The starting design was an antibody Fv modelled against a bacterial DUF433 domain-containing protein. Every structure and outcome described here came from computation, and none was confirmed by experiment.

Target sequence: MSPKIQRHFIQKTPGVCGGNARIRDTRIPVWTLVSFRQQGASEEELLRNYPVLTPEDLKIAWSYYEEHAQEIDRVIADDT

Starting design: VH: EVQLQQSGTVLARPGTSVKMSCKASGYTRRFNELHWVKQRPGQGLEWIGSIVLSNGDTNYKQKFKGKAKLTAVTSASTAYMEVNSLTNEDSAVYYCTRMTLNGNFDYWGQGTLVTVSA VL: DIQMTQTTSSLSASLGDRVTIGCRASQDIDKYLNWYQQKPDGAVRLLIYYASNLHSGVPSRFSGSGSGTHFSLTISNLEQEDIGTYFCHQSRDFPLTFGSGTKLEIK

Co-folded model of the target and the binder:
């Protein structure tokens, strides 16, 4: 039995989340998590609102943002 | 508050096409996905496919590729589904619904009834 | 494709009863399992998402449980408004698939 979706990674898939970077196979984009954090959401709140996520998923999202800030900032700005 | 308003009942002949609409109101996010679900009389729910309103990206169940075509007009917050080469098997209620970030359908349109008869 | 099985196609129960509706996935779907209610007029609403999370505005008499391949929806203190057909739905992999439904009638 192979474990499914046990690794924490970011991917982009045409037709899912508008092609934006998302957490593993979830429908949760990095930009959404970053946007909520910038608005003051705690990690506890994020995990409560998105029960599919783990604390490790959040760490990967923050690392992705650090390396891809311009991409994520642009998407956040376009959503506002 | 999100609402999904679908176009009205269609009576169609075999071999023709029908194009139905789904208008989202109260819609505030650029990258929402609308999904389409088929229900034949007395039967269950069957997923057709999805479209991202902001950029038109689509995903289809294999049996509906070439049979259904999903499009969107972003400025009007409206998705469309065209079903071609109609047969009796296409007589159904077609729902549009919104996929959430938690992977569920939290708002459903009222459905569009399509009846195909000679 | 992931097949979703609801072996009970219909149930008949009395007001105030506790009913449980089962759903089984043909492969492991973790907790990517949702429950919907379709009223007799065709209106569909979400009840439970991610196996056990109650959707906003849904009465607490609805609850869900399970993970992997076996899931259940429980309705306690059955009310007249609960008549309808209940569908499970997996959102783990494309194509998205639904169970065949369980029709609930009130005696």
């Amino acid at each position: 039995m192979s474990p499914k979706i046990q690794r924490h990674f970011i991917q982009k898939t045409p037709g899912v989340c508008g092609g934006n970077a998302r957490i593993r196979d979830t429908r949760i984009p990095v930009w959404t998590l970053v946007s909520f954090r910038q608005q003051g959401a705690s990690e506890e709140e994020l995990l409560r609102n998105y029960p599919v996520l783990t604390p490790e998923d959040l760490k990967i999202a923050w690392s992705y943002y650090e390396e891809h800030a311009q991409e994520i900032d642009r998407v956040i700005a376009d959503d506002t | 508050e999100v609402q999904l308003q679908q176009s009205g009942t269609v009576l169609a002949r075999p071999g023709t096409s029908v194009k139905m609409s789904c208008k989202a109101s109260g819609y505030t996010r650029r990258f929402n996905e609308l999904h389409w679900v088929k229900q034949r009389p007395g039967q269950g729910l069957e997923w057709i496919g999805s479209i991202v309103l902001s950029n038109g990206d689509t995903n289809y169940k294999q049996k509906f590729k070439g049979k259904a075509k999903l499009t969107a007009v972003t400025s009007a917050s409206t998705a469309y589904m065209e079903v071609n080469s109609l047969t009796n098997e296409d007589s159904a209620v077609y729902y549009c619904t919104r996929m959430t970030l938690n992977g569920n359908f939290d708002y459903w349109g009222q459905g569009t009834l399509v009846t195909v008869s000679a | 494709d992931i097949q979703m099985t609801q072996t009970t196609s219909s149930l008949s129960a009395s007001l105030g009863d506790r009913v449980t509706i089962g759903c089984r996935a043909s492969q492991d779907i973790d907790k990517y399992l949702n429950w919907y209610q379709q009223k007799p007029d065709g209106a569909v609403r979400l009840l439970i998402y991610y196996a056990s999370n109650l959707h906003s505005g849904v009465p607490s008499r609805f609850s869900g449980s399970g993970s992997g391949t076996h899931f259940s929806l429980t309705i306690s203190n059955l009310e007249q408004e609960d008549i309808g057909t209940y569908f499970c739905h997996q959102s783990r992999d494309f194509p998205l698939t639904f169970g065949s439904g369980t029709k609930l009638e009130i005696k």

Binder residues carry H: for the heavy chain or L: for the light chain, and unprefixed residues belong to the target. Numbering is sequential along each chain, not by an antibody scheme.

The Fv sat mainly on the target's loops. In CDR-H1, H:Arg29 formed a salt bridge with Asp79 and H:Glu33 one with Arg27, while CDR-H2 met Gly18. From CDR-H3, H:Met99 lay against Arg27, H:Leu101 against Pro29, Thr32 and Tyr50, and H:Asn102 beside Asn49 and Tyr50. The light chain covered Pro51, Val52 and Val16. This design was the first running best, and each candidate was built on and compared with the running best of the moment.

With H:Asn102→Trp, L:Gln27→Glu and L:Tyr50→Trp together, the binder ended up with worse predicted binding. H:Asn102 had hydrogen-bonded to the Asn49 backbone and packed on the target's Tyr50, L:Tyr50 in CDR-L2 had covered Pro51 and Val52, and L:Gln27 in CDR-L1 had no lasting contact. The candidate could not be placed reliably. Two tryptophans may have crowded one patch, but no substitution could be blamed individually.

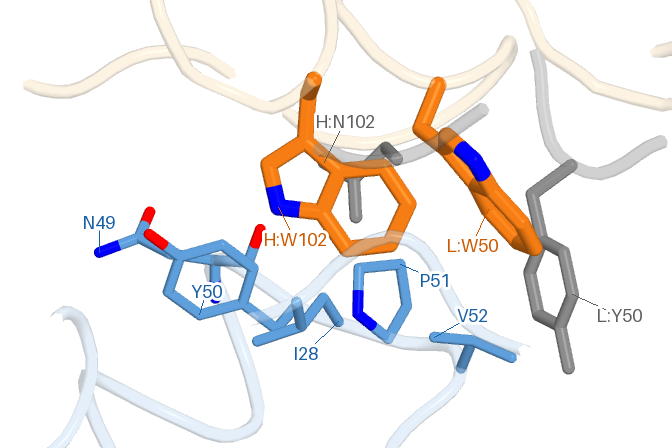
H:Asn102→Trp and L:Tyr50→Trp near Ile28 and Asn49 to Val52, with old side chains gray, new ones orange and target residues blue. The close-ups each come from a single predicted structure, whose polar contacts are dashed; the text counts only contacts that most of the models share.

The computed outcome of H:Glu33→Ser was a less stable complex. The glutamate had paired with Arg27, and with serine the pose became uncertain. A short, neutral side chain probably could not replace that attraction.

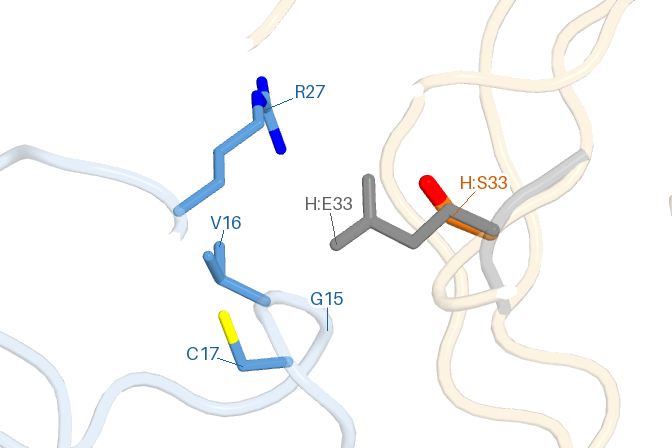
H:Glu33→Ser, overlaid on the earlier pose, near Gly15, Val16, Cys17 and Arg27.

Bearing L:Tyr50→Asn, the binder was predicted to bind less strongly. No dependable pose emerged. The tyrosine ring had rested on Pro51 and Val52, nonpolar residues that a small polar amide would likely cover poorly.

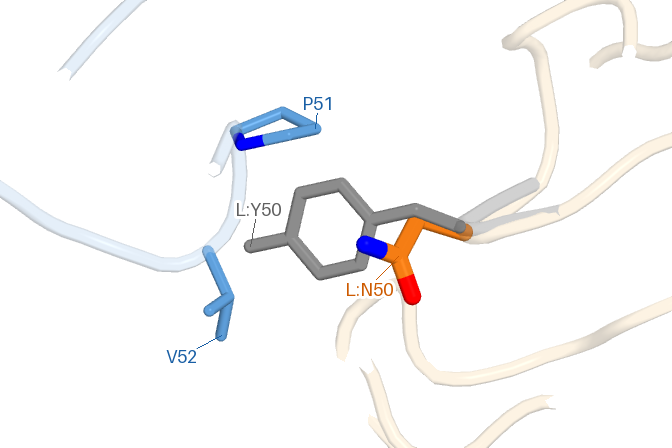
L:Tyr50→Asn, overlaid on the earlier pose, beside Pro51 and Val52.

Introducing H:Met99→Glu raised predicted binding. Methionine had only packed against Arg27, whereas glutamate kept that packing and added a salt bridge. H:Leu101 also gained contact with Phe36. Glutamate seemed to suit both parts of the arginine, its hydrocarbon stem and its charged tip. This candidate became the running best.

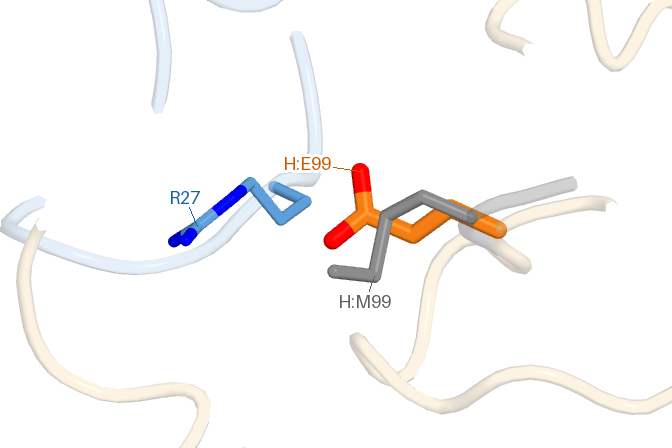
H:Met99→Glu beside Arg27.

As for H:Gly103→Glu in CDR-H3, the binder ended up binding worse in the model. Glycine had only grazed Arg27. Glutamate packed on Thr26 and Arg27, hydrogen-bonded to the Arg27 backbone and formed another salt bridge with that residue. Elsewhere, H:Arg30 gained a hydrogen bond to Ser35 and H:Leu101 met Thr32, while L:Tyr32 stopped packing on Asp25. These mostly added contacts did not explain the decline, though a second acid near H:Glu99 or the loss of glycine's flexibility may have been costly.

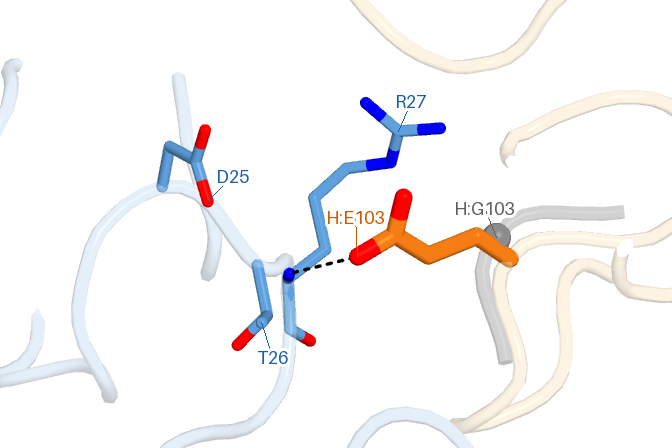
H:Gly103→Glu near Asp25, Thr26 and Arg27.

H:Glu33→Asp left the predicted stability of the complex about unchanged. In the running best, H:Glu33 now hydrogen-bonded to the Cys17 backbone instead of pairing with Arg27. The shorter aspartate merely brushed Cys17, and L:Tyr32 lost a hydrogen bond to Asp25. Neither bond appeared decisive, and the running best kept its glutamate.

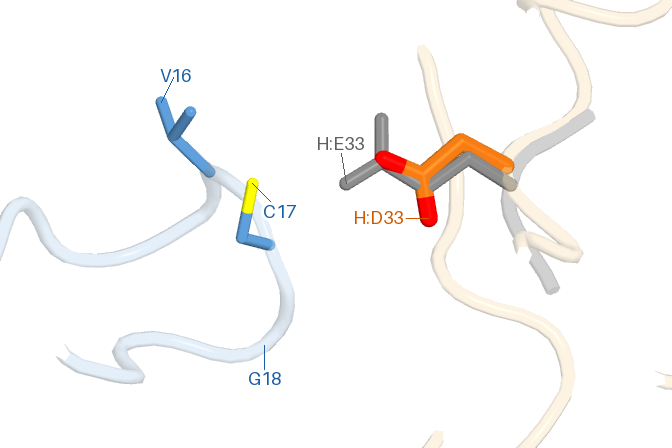
H:Glu33→Asp near Val16, Cys17 and Gly18.

Bearing H:Asp57→Phe, H:Glu99→Asp and H:Asn102→Phe, the binder was expected to bind far less strongly. The original residues had supplied a hydrogen bond from CDR-H2 to the Gly15 backbone, the Arg27 salt bridge and a hydrogen bond to the Asn49 backbone, respectively. The candidate had no trustworthy pose. Phenylalanine side chains cannot make those hydrogen bonds and aspartate has less reach, but their separate costs were unknown.

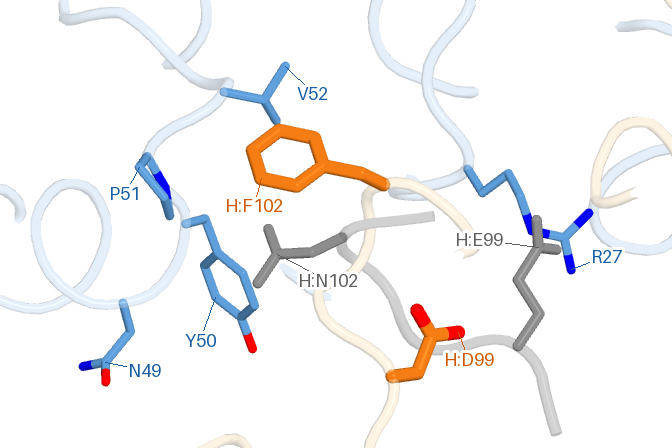
H:Asn102→Phe and H:Glu99→Asp near Arg27 and Asn49 to Val52.

Introducing H:Asn59→Trp, L:Tyr50→Phe and L:Asn53→Asp sharply lowered predicted binding. H:Asn59 in CDR-H2 had lightly touched Gly15 and Val16, while the two CDR-L2 residues had packed on Pro51, with L:Tyr50 also covering Val52. The model could not settle on a placement. Added bulk, a missing hydroxyl or a new negative charge could each have contributed.

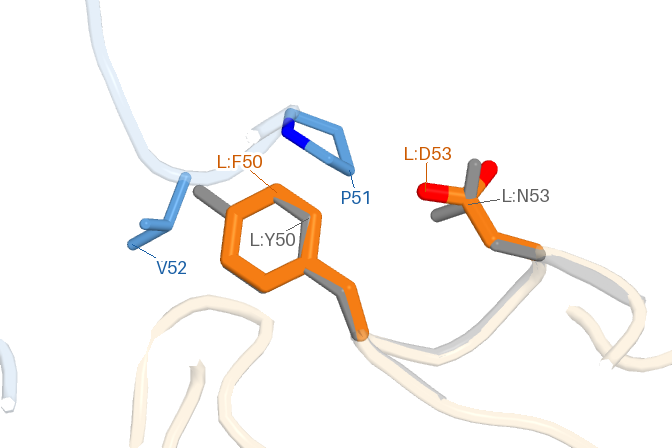
L:Tyr50→Phe and L:Asn53→Asp, overlaid on the earlier pose, beside Pro51 and Val52.

With L:Tyr32→Arg in CDR-L1, the binder ended up with better predicted binding. Tyrosine had hydrogen-bonded to Arg24 and Asp25 and packed on Asp25 and Val52. Arginine formed a salt bridge with Asp25 and hydrogen-bonded to its backbone. That pairing apparently outweighed the like charge of nearby Arg24 and the lost packing, including that of L:Asn53 on Pro51. The substitution was carried forward.

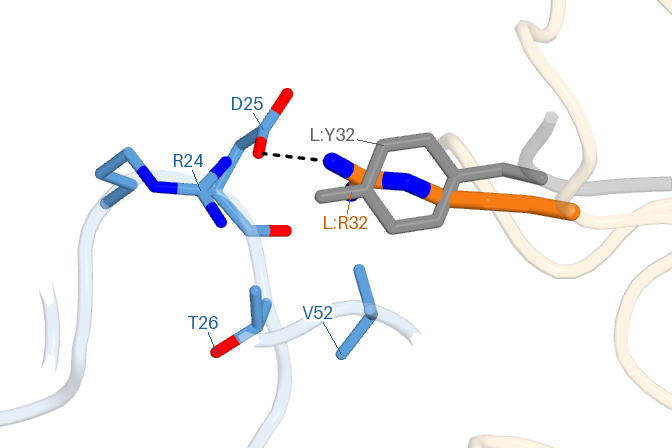
L:Tyr32→Arg near Arg24, Asp25, Thr26 and Val52.

The modelled outcome of L:Arg32→Ile was a destabilized complex. Isoleucine gave up both interactions with Asp25 and made only glancing contact with Val52. Relief from the repulsion of Arg24 seemingly did not repay that loss.

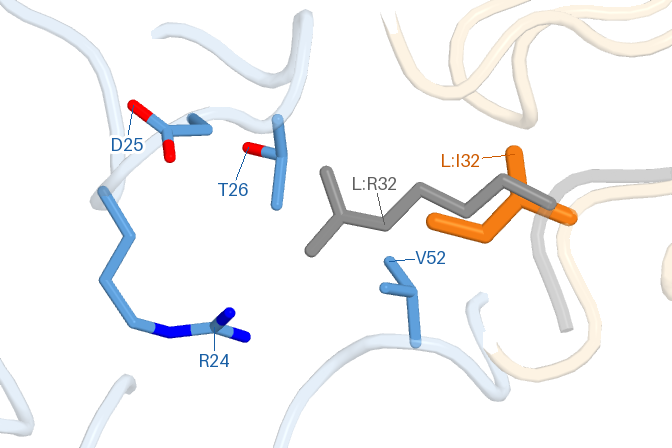
L:Arg32→Ile near Arg24, Asp25, Thr26 and Val52.

Bearing L:Asn53→Arg, the binder was predicted to bind more strongly. The asparagine had by now been barely in contact with Pro51. Arginine packed against the proline and hydrogen-bonded to the Arg48 backbone. Its length probably allowed both at once, and because the partner was main chain, it needed no acidic side chain to pair with. This became the running best.

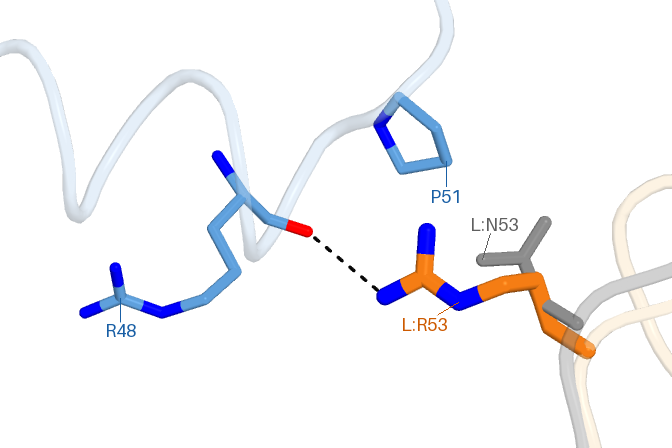
L:Asn53→Arg beside Arg48 and Pro51.

Introducing L:Arg32→Phe, L:Arg92→Gly and L:Phe94→Leu greatly lowered expected binding. L:Arg32 had held Asp25, while in CDR-L3, L:Arg92 had skimmed Asp25 and Arg27 and L:Phe94 had packed on Val16 and Arg27. The resulting pose was too uncertain to read. Losing the salt bridge plausibly mattered, but the two CDR-L3 substitutions could have shared the blame.

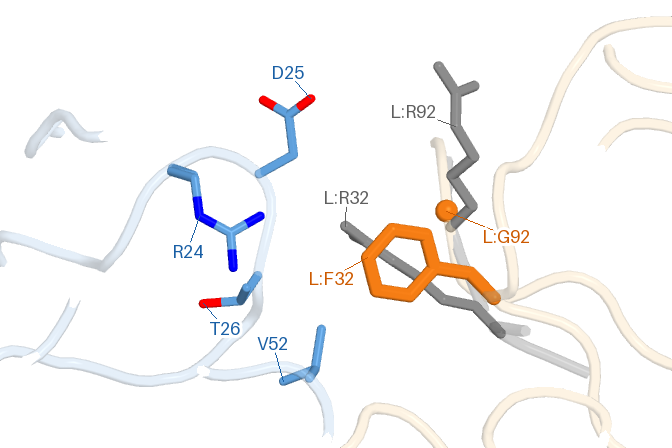
L:Arg32→Phe and L:Arg92→Gly near Arg24, Asp25, Thr26 and Val52.

As for L:Ser91→Gly in CDR-L3, the binder ended up with worse computed binding. Serine and glycine both hydrogen-bonded to Arg27 through their own backbone. Farther away, H:Phe31 gained packing on Val75 and H:Asn59 lost packing on Gly15. The local contacts offered no clear reason for the drop.

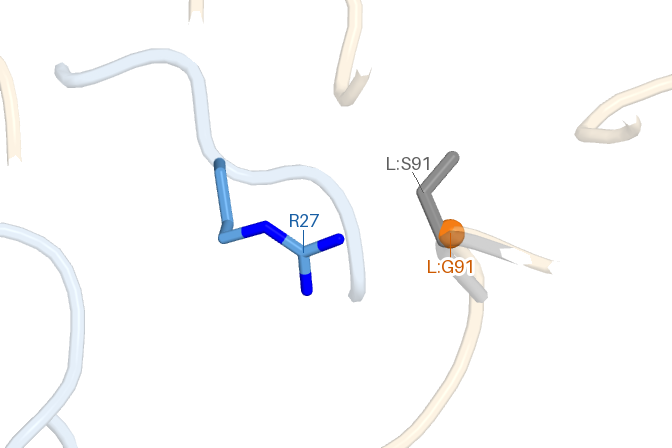
L:Ser91→Gly beside Arg27.

The predicted outcome of combining H:Asn32→Leu, H:Val52→Ala and L:Ser91→Gly was a more stable complex. H:32 in CDR-H1 had no lasting target contact before or after, alanine in CDR-H2 only grazed Gly18 where valine had packed, and L:91 kept its backbone bond to Arg27. The gains lay elsewhere: the H:Phe31 backbone bonded to Asp79, the L:Arg92 backbone bonded to Arg27, and H:Leu101 packed on Ile28. The loops may have settled into a better fit. Since the glycine alone had fared worse, one or both heavy-chain substitutions presumably mattered, although neither was isolated. All three entered the running best.

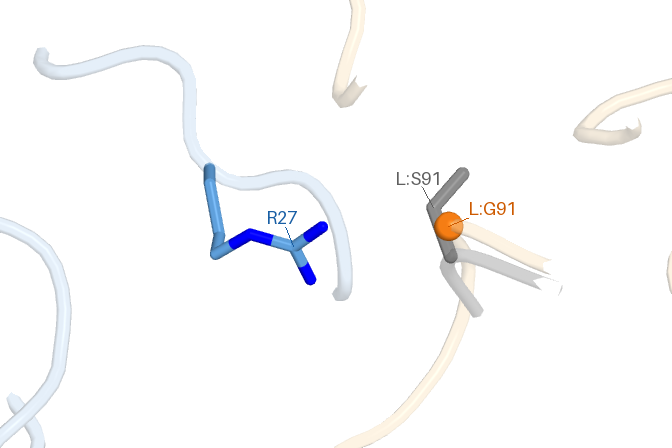
L:Ser91→Gly, one of this candidate's three substitutions, beside Arg27.

Bearing H:Glu99→Tyr, the binder was modelled as binding far less strongly. Tyrosine still packed on Arg27 but could not form the salt bridge. H:Leu101 exchanged Ile28 and Phe36 for Pro29, and H:Phe31 lost its bond to Asp79. As with methionine, packing without charge seemed insufficient, and the ring may also have displaced its neighbors.

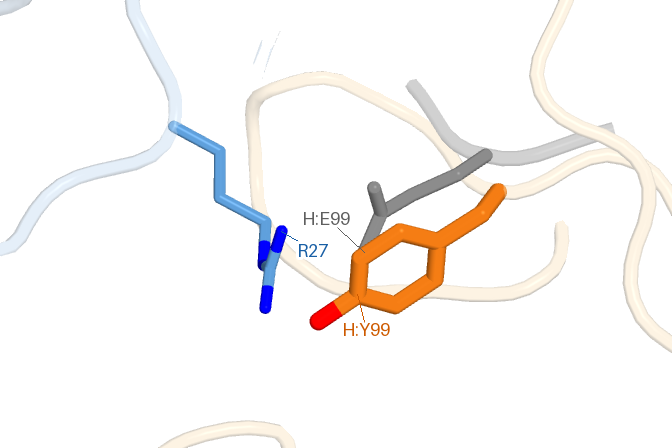
H:Glu99→Tyr beside Arg27.

Introducing L:Gly91→Leu lowered predicted binding by a wide margin. The backbone hydrogen bond to Arg27, present with both serine and glycine, gave way to a faint touch. H:Phe31 gained packing on Val75, Asp78 and Asp79 but lost its hydrogen bond to Asp79, H:Asn59 lost its bond to the Gly15 backbone, and H:Leu101 left Ile28. Leucine was probably too bulky here and shifted the wider interface.

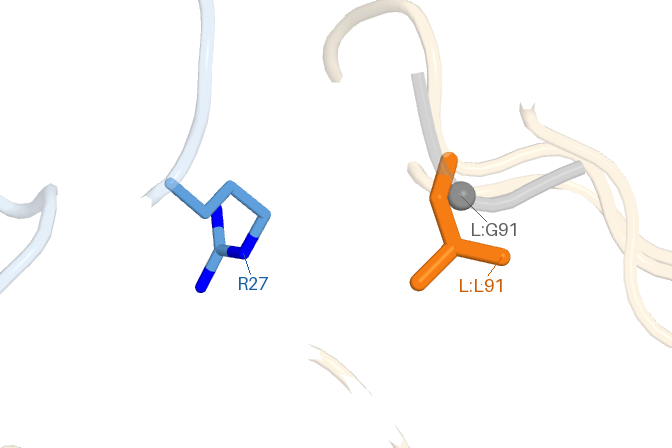
L:Gly91→Leu beside Arg27.

With L:Arg32→Asn, the binder ended up binding worse in the prediction. Asparagine made no persistent target contact, so the salt bridge and backbone bond to Asp25 disappeared. Polarity alone did not seem enough without arginine's length and charge.

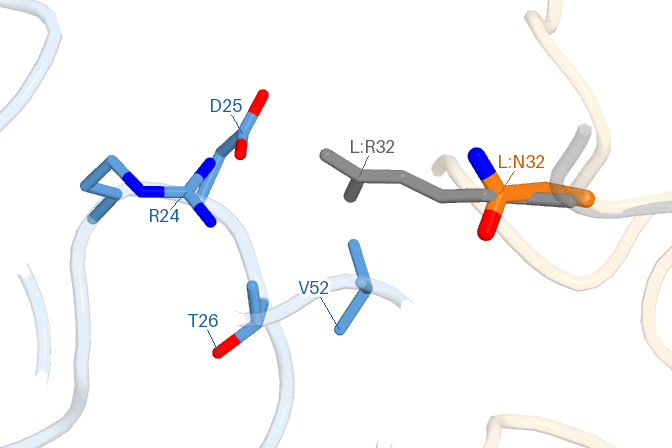
L:Arg32→Asn near Arg24, Asp25, Thr26 and Val52.

The computed outcome of H:Glu99→Asp on its own was a far less stable complex. Glutamate had both packed and paired with Arg27, but aspartate yielded no reliable pose. With the charge preserved and just one methylene removed, the result suggested that reach mattered as well as charge.

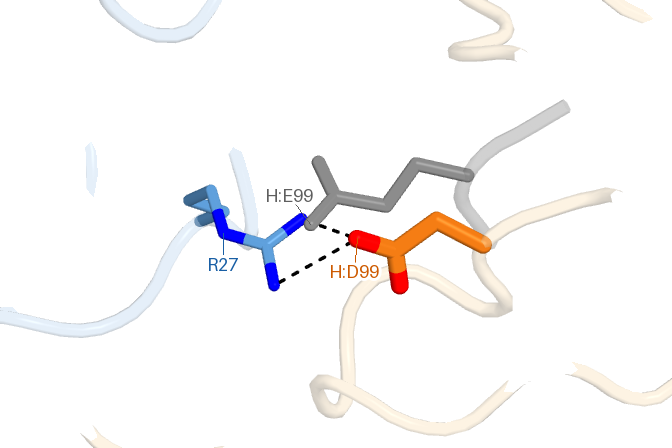
H:Glu99→Asp beside Arg27.

The best design overall carried H:Asn32→Leu, H:Val52→Ala, H:Met99→Glu, L:Tyr32→Arg, L:Asn53→Arg and L:Ser91→Gly. Its predicted binding was far better than that of the start, and its interface was modelled with confidence.

Final design: VH: EVQLQQSGTVLARPGTSVKMSCKASGYTRRFLELHWVKQRPGQGLEWIGSIALSNGDTNYKQKFKGKAKLTAVTSASTAYMEVNSLTNEDSAVYYCTRETLNGNFDYWGQGTLVTVSA VL: DIQMTQTTSSLSASLGDRVTIGCRASQDIDKRLNWYQQKPDGAVRLLIYYASRLHSGVPSRFSGSGSGTHFSLTISNLEQEDIGTYFCHQGRDFPLTFGSGTKLEIK

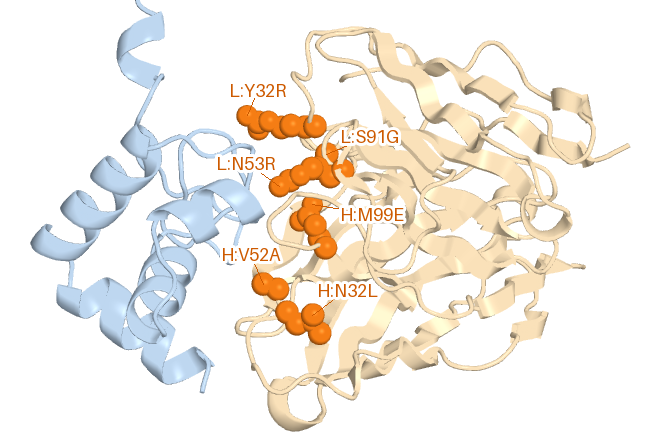
The whole final complex, with the target pale blue, the binder pale orange and side chains that differ from the start as orange spheres.

The predictions favored a binder organized around the target's Arg27, with glutamate at H:99 for both charge and reach, backbone hydrogen bonds from L:91 and L:92, and packing from L:Phe94. L:91 needed to stay small, with glycine favored only alongside the H:32 and H:52 substitutions. Asp25 was best met by arginine at L:32. The stretch from Arg48 to Val52 suited arginine at L:53 and tyrosine at L:50, with H:Asn102 bonding to the Asn49 backbone.

Other contacts in the final model were less directly tested. H:Leu101 filled a largely nonpolar patch of Ile28, Thr32, Phe36 and Tyr50. H:Arg29 paired with Asp79, and H:Phe31 packed on Cys17 and Trp31. The polar side chains of H:Glu33, H:Asn55, H:Asp57 and H:Asn59 bonded to the backbone of the glycine-rich loop from Gly15 to Gly19, and H:33 also tolerated aspartate.

The predictions disfavored a shorter or uncharged residue at H:99, neutral replacements at L:32, leucine at L:91, asparagine at L:50, serine at H:33 in the starting design, and an extra acid at H:103. Every group of substitutions that introduced new aromatic rings also fared worse. Added contacts alone did not ensure a better prediction, and the favored side chains were those whose length and charge appeared to fit the target.